Scientist: The target is a DUF2533 domain-containing protein from Bacillus sp. V5-8f.

Target sequence: MSVHKDLIKHANKQHRTYKQFEALDEQRERYIDEAVSLCQQDKPFTTDKINEVTDKINLLATLRVVPSRKHVTPEMIKEYVNKFSSK

Starting nanobody, numbered sequentially: QVQLVESGGGLVQPGGSLRLSCAASGFISRYAIMYWVRQAPGKGPEWLSHMVLINGVTKYTDSVKGRFTISRDNAKNTLYLQMNSLKPDDTAVYYCVADLTFQTDFYYWGQGTQVTVSS

Modelled complex:
């Protein structure tokens, strides 16, 4: 009776948490796409939007159900773009 | 979490061919860089080849260039290493390795698959 309902509530909460993380992580990836694209075009860019989402993900990660993400600097974007060429 | 499982190793004669597979599970960033690394007995790791996942750019070390080909099946989330013209010096444990770049500071390693090239 009540134990069964409590288990369902916990499973539903974990599912909602995974869905929140997935949405935030995809949004973070789209902001990374934007920064990479601007960097490739030699245009000004920031990583502020990436890191705003990263902070939201990391707050969610304190529930220990989803992974954390590292902060991204403009230097990390530049270094990655430099790796696009074959060596 | 990301898990990598290599397969396709075995015993082969010199001049033979093998294709290694690396099945990846869990979330892999499109900005990831995937590597093949080998370690021969008594030697340090040798980083053979990589693929930048977002654009497919590949690179090879000189010792395998022209003989080994890295490729990927996006639908199956699987990385391959086609190894042709195998030599006894290619005998090693072969590892698939993932660098998730903007996500984490560490590499994910598979368990490795043994390749033995012997007459």
């Amino acid at each position: 009776m009540s134990v069964h309902k409590d288990l369902i509530k916990h499973a539903n909460k974990q599912h909602r948490t995974y869905k929140q993380f997935e949405a935030l992580d995809e949004q973070r990836e789209r902001y990374i796409d934007e920064a990479v694209s601007l960097c490739q075009q030699d245009k000004p860019f920031t990583t502020d939007k990436i890191n705003e989402v990263t902070d939201k993900i990391n707050l969610l990660a304190t529930l220990r159900v989803v992974p954390s993400r590292k902060h991204v600097t403009p230097e990390m974007i530049k270094e990655y773009v430099n790796k696009f060429s074959s060596k | 979490q990301v898990q990598l499982v290599e397969s396709g190793g075995g015993l082969v004669q010199p001049g033979g061919s093998l294709r290694l597979s690396c099945a990846a599970s869990g979330f892999i960033s499109r900005y990831a860089i995937m590597y093949w690394v080998r370690q021969a007995p008594g030697k340090g790791p040798e980083w053979l080849s990589h693929m930048v996942l977002i654009n497919g750019v590949t690179k090879y070390t000189d010792s395998v260039k022209g003989r080994f080909t890295i490729s990927r099946d996006n639908a199956k989330n699987t990385l391959y290493l086609q190894m042709n013209s195998l030599k006894p010096d290619d005998t090693a444990v072969y590892y698939c390795v993932a660098d998730l770049t903007f996500q984490t500071d560490f590499y994910y390693w598979g368990q490795g698959t043994q390749v033995t090239v012997s007459s």

Colleague: Every structure and outcome here is computed rather than measured.

Scientist: What does T101G+D105F do? In CDR3, T101 rests on target Y80 and hydrogen-bonds through its backbone to target K70, while D105 forms a salt bridge with K70.

Colleague: It is predicted to weaken binding greatly. G101 keeps the backbone bond but loses Y80, and F105 merely lies against K70. Glycine may also loosen the loop, though the two mutations' effects can't be separated.

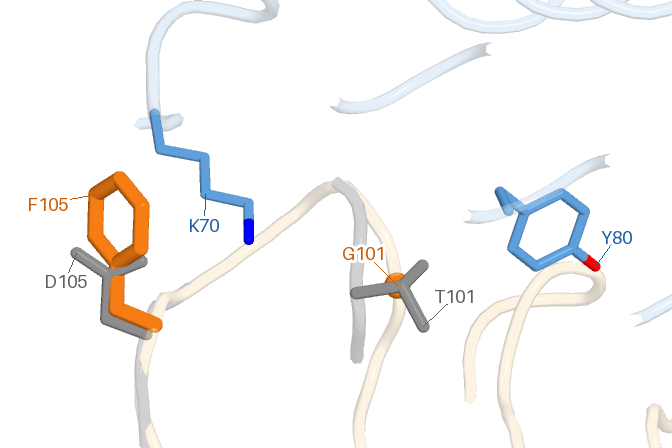
T101G+D105F beside target K70 and Y80, with old side chains gray, new ones orange and target residues blue. Each close-up shows one of several predicted models, with close polar atoms joined by dashes; the text counts only contacts that most of the models share.

Scientist: And F27Q+A32R in CDR1? F27 grazes target D25 and R69, and the binder's A32 grazes target Y80.

Colleague: Predicted binding weakens sharply, and the mutant has no reliable placement on the target. Arginine may be too bulky for alanine's space, but there are no dependable contacts to confirm that.

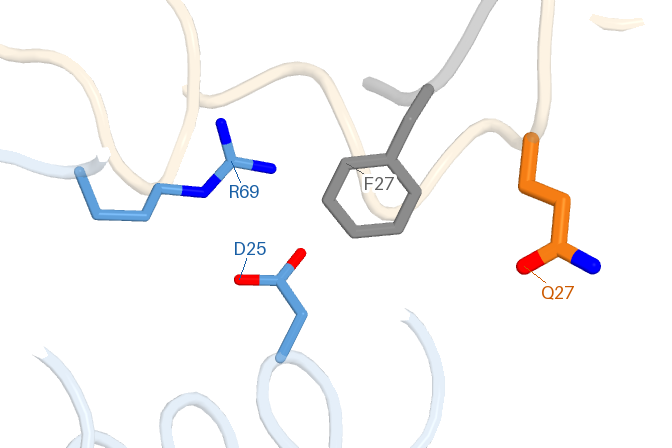
F27Q overlaid on the incumbent's pose, near target D25 and R69.

Scientist: What about Y31R+V57Y? Y31 lies against target I32, D33, V36 and Y80, with hydrogen bonds to D33 and Y80. V57, in CDR2, touches target F84 and S86.

Colleague: This pair is predicted to weaken binding. R31 forms salt bridges with target E29 and D33 but leaves V36. Y57 meets target K83 and F84, while the binder's I54 loses F84. Perhaps the bulkier tyrosine disturbs CDR2 enough to outweigh the new charge pairs.

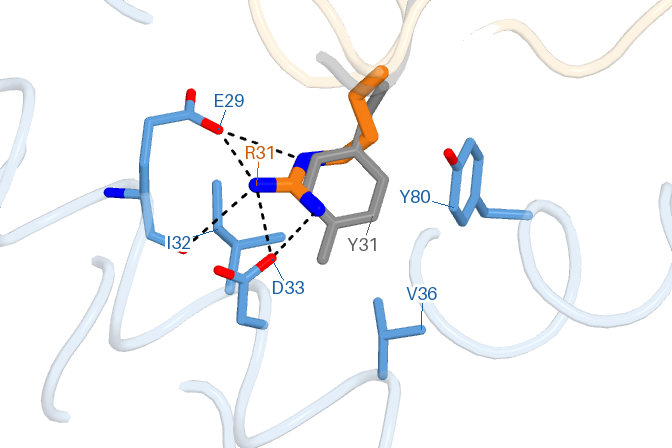
Y31R among target E29, I32, D33, V36 and Y80.

Scientist: How does T58K+Q103R fare? T58 skims target S86. Q103 rests on target R69 and shares a backbone hydrogen bond with target K70.

Colleague: The prediction is weaker binding. K58 finds no lasting partner. R103 pairs with target D25 and E29, but sits near the positive R69 and loses the backbone bond, which may cancel the gain.

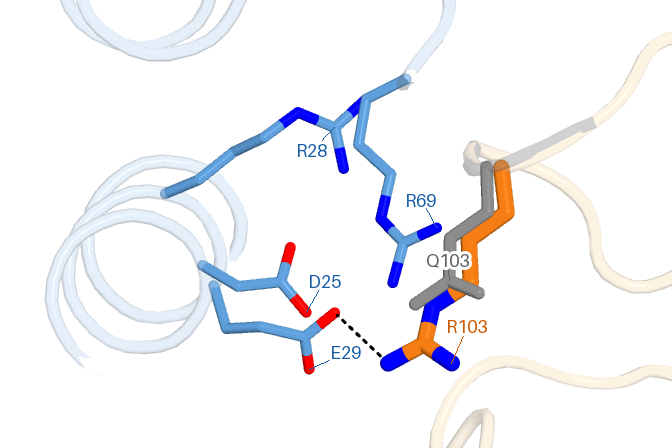
Q103R with target D25, R28, E29 and R69.

Scientist: Take F27R+Y31H. F27 has only that light contact with target D25 and R69, whereas Y31 spans target I32, D33, V36 and Y80.

Colleague: It is predicted to strengthen binding and becomes the incumbent. R27 forms a salt bridge with D25. H31 gives up V36 but keeps I32 and Y80, and hydrogen-bonds to both E29 and D33 of the target. Either could help, since a positive charge and a polar ring both suit this acidic helix face.

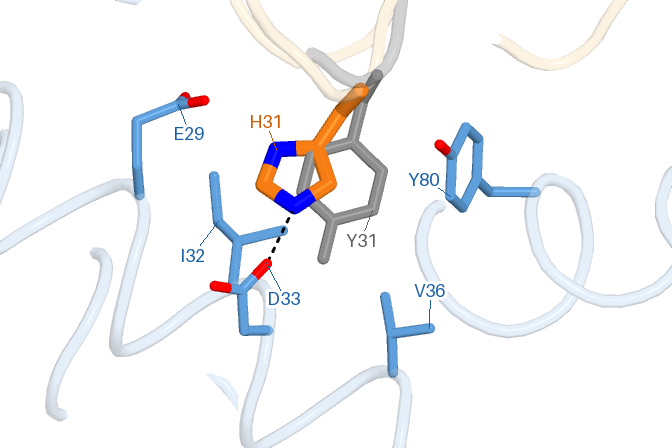
Y31H beside target E29, I32, D33, V36 and Y80.

Scientist: What happens with V57T+D105Y? V57 touches target F84, and D105 has its salt bridge to target K70.

Colleague: Predicted binding is essentially unchanged, so the incumbent stays. T57, about valine's size, still touches F84, and Y105 lies along K70. The salt bridge seems replaceable here, which makes the glycine more suspect in T101G+D105F.

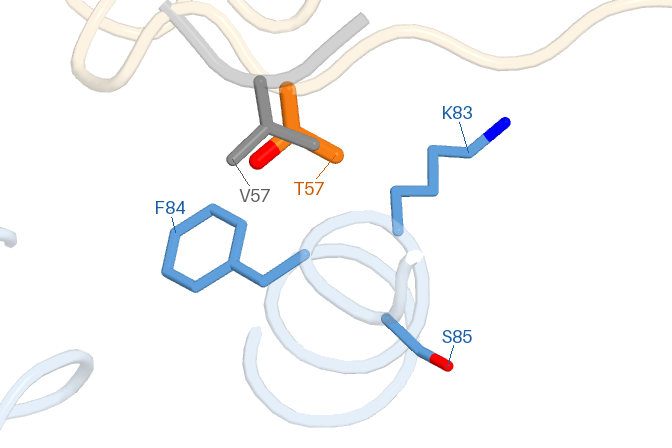
V57T near target K83, F84 and S85.

Scientist: And K59Y+F102W? K59 now only brushes target S85, S86 and K87. F102 nestles among target I32, V72, M76, I77 and Y80, its backbone bonded to target R28.

Colleague: The mutant is predicted to weaken binding severely. W102 keeps the same partners and Y59 brushes K87, so the contacts don't explain it. The larger ring might strain a snug pocket, but losing K59 could also matter.

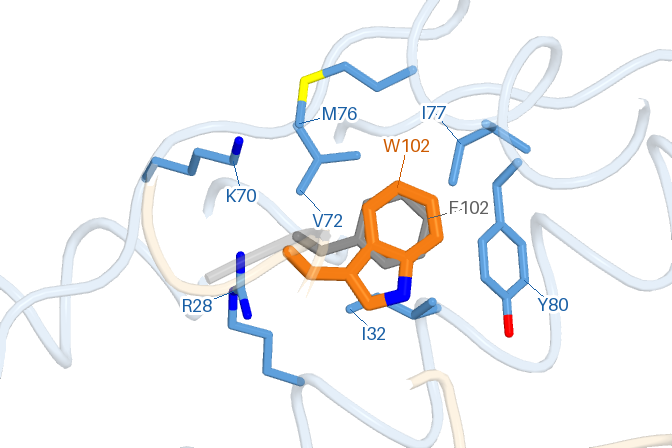
F102W among target R28, I32, K70, V72, M76, I77 and Y80.

Scientist: What of H31V+K59N? H31 bonds to target E29 and D33 and touches target I32 and Y80, while K59 skims the target's tail.

Colleague: Binding is predicted to weaken drastically, with no trustworthy pose. Valine's side chain cannot hydrogen-bond to those acids, a plausible cause, although K59 changes too.

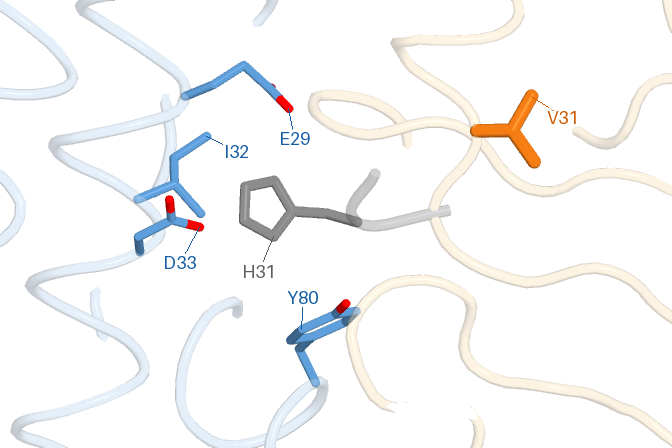
H31V overlaid on the incumbent's pose, with target E29, I32, D33 and Y80.

Scientist: How about I54W+V57A in CDR2? I54 hardly reaches target D33, Y80 and F84, and V57 sits on F84.

Colleague: Together they are predicted to strengthen binding, and both are carried forward. W54 lies against target V36, Y80 and F84, A57 retains F84, and the binder's V52 gains Y80. The broad indole probably covers a hydrophobic patch that isoleucine left exposed, and alanine may let the loop settle.

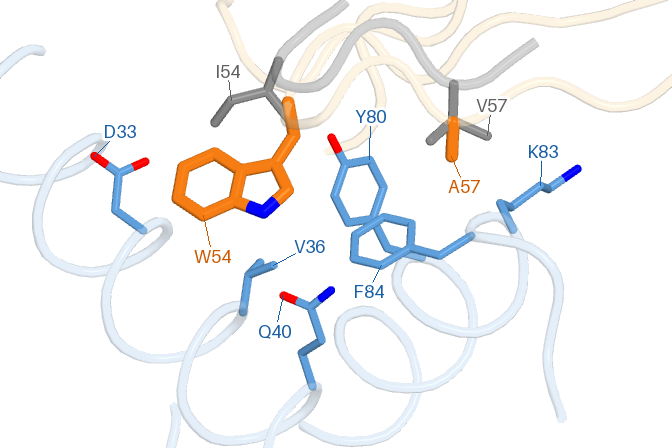
I54W+V57A with target D33, V36, Q40, Y80, K83 and F84.

Scientist: What does K59S+F102E give? K59 grazes target S85 and S86, and F102 occupies the pocket around target M76, I77 and Y80.

Colleague: A large predicted weakening of binding, and no convincing docked arrangement. Burying a carboxylate among hydrophobic side chains is costly, so F102E is the likelier cause, though it isn't isolated.

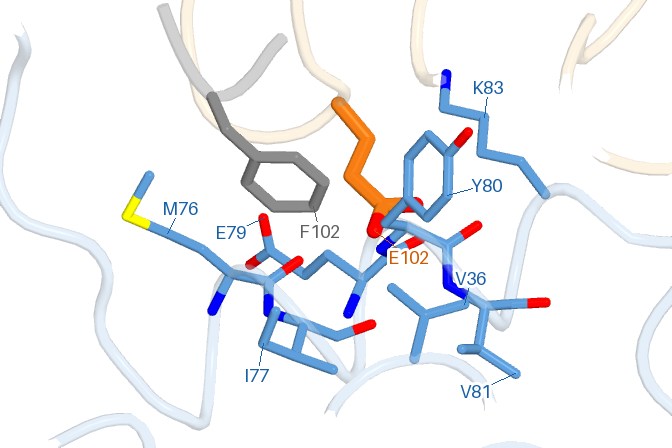
F102E overlaid on the incumbent's pose, with target V36, M76, I77 and Y80 among the residues drawn.

Scientist: Consider R27Y+N55Y. R27 pairs with target D25, though it lies near the positive target R69. N55 touches target F84.

Colleague: This is predicted to weaken binding. Y27 loses the salt bridge and just brushes target E29. Y55 takes over target V36, Y80 and F84, and W54 loses all three, so the two rings apparently compete for one patch.

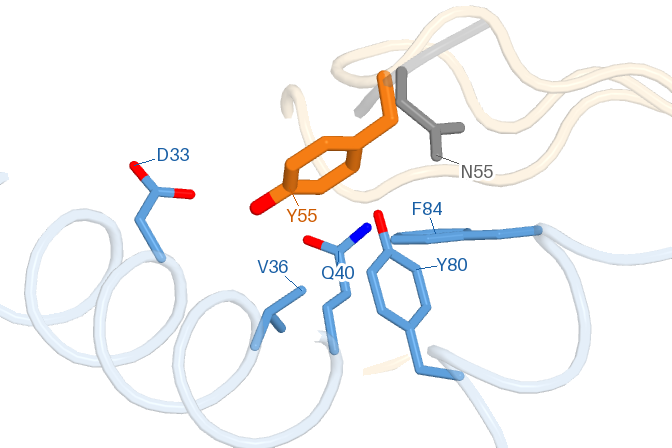
N55Y beside target D33, V36, Q40, Y80 and F84.

Scientist: And S29Y+F102L? The binder's S29 hydrogen-bonds to target E29, and F102 touches target I32, V72, M76, I77 and Y80.

Colleague: Modelled binding weakens. Y29 trades serine's bond for others to target D25 and R69. L102 keeps only M76 and Y80 of those five, while the binder's T101 loses Y80 and T104 loses its backbone bond to target K70. Leucine likely underfills the pocket.

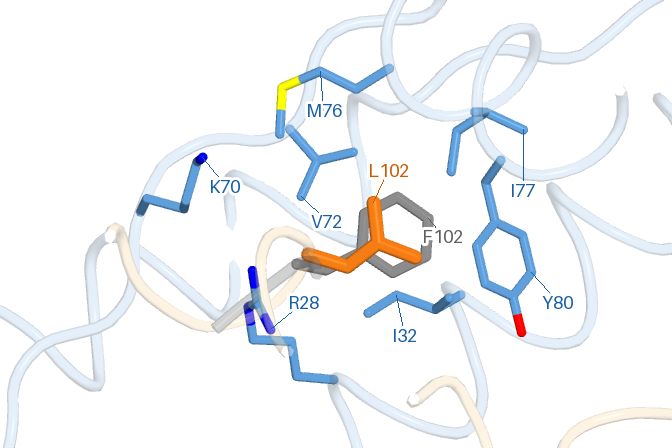
F102L among target R28, I32, K70, V72, M76, I77 and Y80.

Scientist: What about Y35D+T101V? Y35 hydrogen-bonds to target K83. T101 has its backbone bond to target K70 and touches target Y80.

Colleague: Predicted binding holds level, and neither mutation is kept. D35 makes no persistent contact, while the similarly shaped V101 preserves both of threonine's. Both changes may be harmless, or a gain may offset a loss.

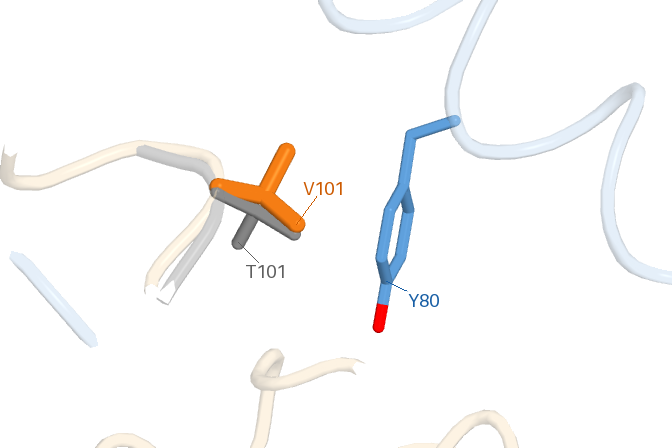
T101V next to target Y80.

Scientist: How does N55M+D105I compare? N55 rests on target F84, and D105 pairs with target K70.

Colleague: It is predicted to weaken binding. M55 still touches F84, but I105 scarcely reaches K70, and the binder's H50 loses a bond to target K83's backbone. Tyrosine at 105 maintained contact with K70, so isoleucine's failure to do so may contribute.

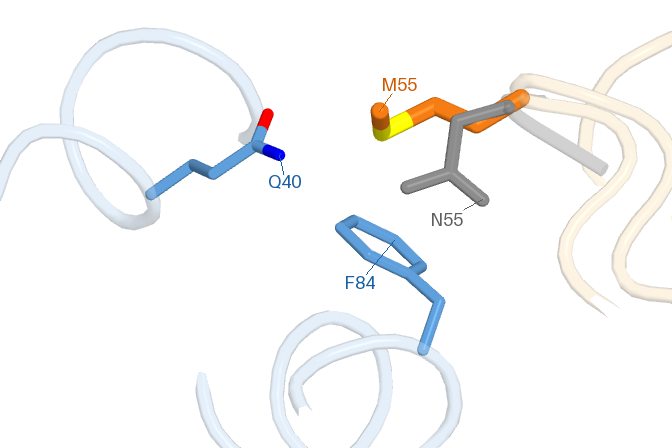
N55M near target Q40 and F84.

Scientist: And R30L+I33L? The binder's R30 forms salt bridges with target E26 and D33, and its I33 lies against target Y80 and K83.

Colleague: There is no appreciable change in predicted binding, so the incumbent remains. L33 keeps both contacts, while L30 only skims target E29 and Y80. Those salt bridges may add little, perhaps because water competes for exposed charges.

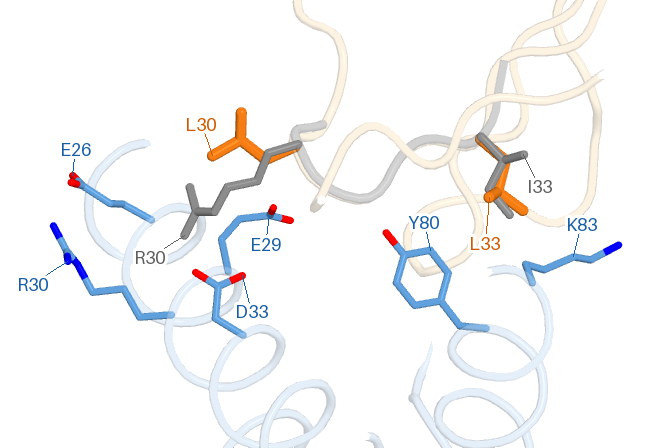
R30L+I33L with target E26, E29, R30, D33, Y80 and K83.

Scientist: R27F+W54I restores two starting residues. R27 pairs with target D25, and W54 covers target V36, Y80 and F84. What follows?

Colleague: The reversal is predicted to weaken binding. F27 has no stable partner, I54 barely reaches target D33 and Y80, and the binder's S29 loses its bond to target E29. Since H31 and A57 remain, at least one of R27 and W54 appears to contribute in its own right.

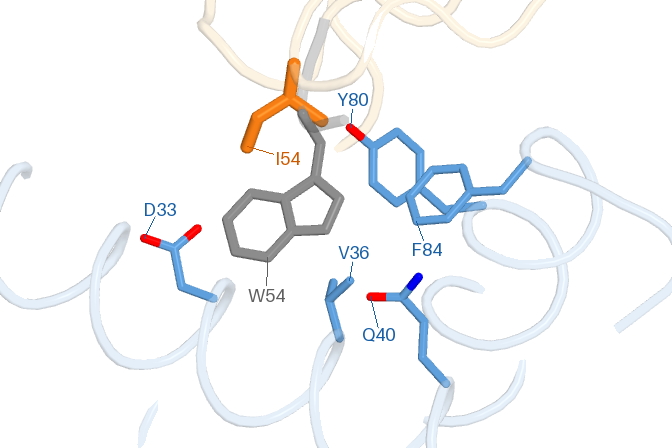
W54I beside target D33, V36, Q40, Y80 and F84.

Scientist: What about S29F+W54M? S29 bonds to target E29, and W54 lies across target V36, Y80 and F84.

Colleague: Weaker binding is predicted. F29 loses that bond and only grazes target D25 and R69. M54 retains Y80 and F84 but not V36, and the binder's N55 slips off F84. The lost hydroxyl and the slimmer side chain at 54 could each be responsible.

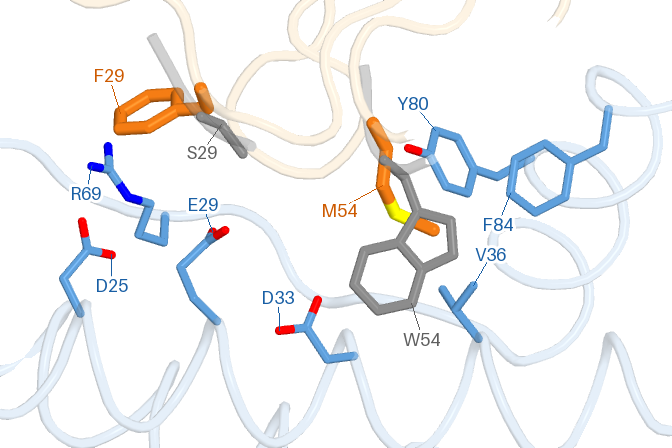
S29F+W54M with target D25, E29, D33, V36, R69, Y80 and F84.

Scientist: Take N55V+T101V. N55 touches target F84, and T101 touches target Y80 while its backbone bonds to target K70.

Colleague: This mutant is predicted to strengthen binding and replaces the incumbent. Both valines keep those contacts. The binder's Q103 regains its backbone bond to K70, though W54 loses target V36. Compact nonpolar groups plausibly suit the two aromatic rings. T101V brought no net gain alongside Y35D, which hints at N55V without isolating it.

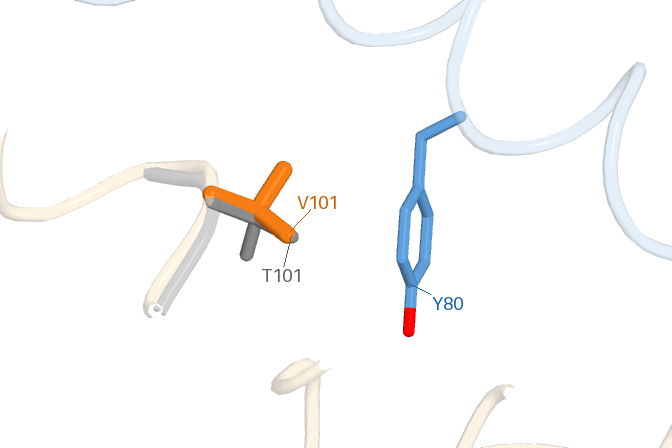
T101V against target Y80.

Scientist: And A57L+V101N? A57 sits on target F84, and V101 on target Y80, with its backbone bonded to target K70.

Colleague: The pair is predicted to weaken binding. Both positions keep their partners, and W54 gains target V36 and Q40, but the binder's V52 loses target Y80 and K83. Leucine may shift CDR2, and asparagine's polar amide may suit Y80 less well.

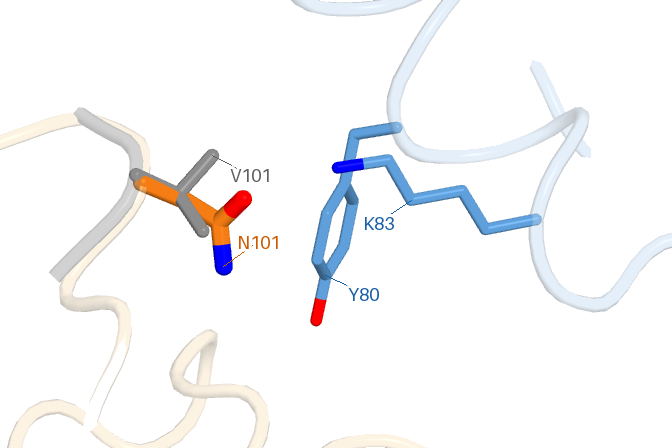
V101N near target Y80 and K83.

Scientist: Which design is best overall?

Colleague: The one carrying F27R+Y31H+I54W+N55V+V57A+T101V. Its interface is confidently modelled, and it is predicted to bind far more strongly than the starting nanobody.

Its sequence is: QVQLVESGGGLVQPGGSLRLSCAASGRISRHAIMYWVRQAPGKGPEWLSHMVLWVGATKYTDSVKGRFTISRDNAKNTLYLQMNSLKPDDTAVYYCVADLVFQTDFYYWGQGTQVTVSS

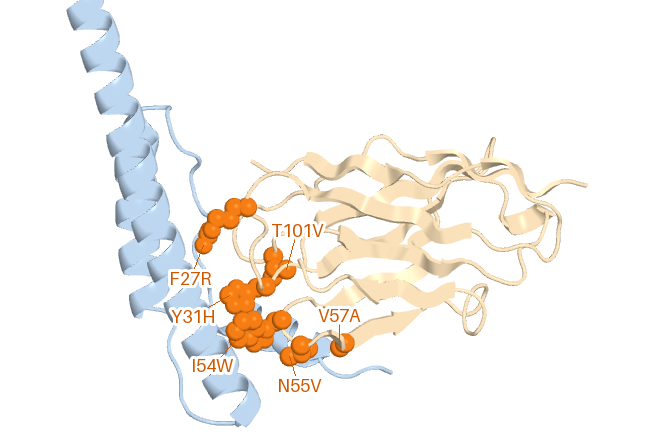
The whole final complex, with the target pale blue, the binder pale orange and side chains that differ from the start as orange spheres.

Scientist: So what does this target want from a binder?

Colleague: The predictions favor three features, with the caution that mutations always come in pairs. In CDR3, phenylalanine at 102 fills the pocket of target I32, V72, M76, I77 and Y80. Valine or threonine at 101 rests on Y80, and the backbone at 101, 103 and 104 bonds to target K70, which aspartate or tyrosine at 105 can also contact.

In CDR1, they favor positive or hydrogen-bonding side chains facing the target's acidic helix: arginine at 27 for D25 and E26, serine at 29 for E29, and histidine at 31 for E29 and D33. In CDR2, they favor one large aromatic, tryptophan at 54, over target Y80 and F84, with small side chains at 55 and 57.

They disfavor mutants that resize or charge 102, put glycine or asparagine at 101, add bulk at 29, 32, 55 or 57, or place arginine at 103 beside target R69. The binder's K59 is also safest left alone: its contacts are faint, but every mutant replacing it loses heavily in predicted binding, always alongside a change at 31 or 102.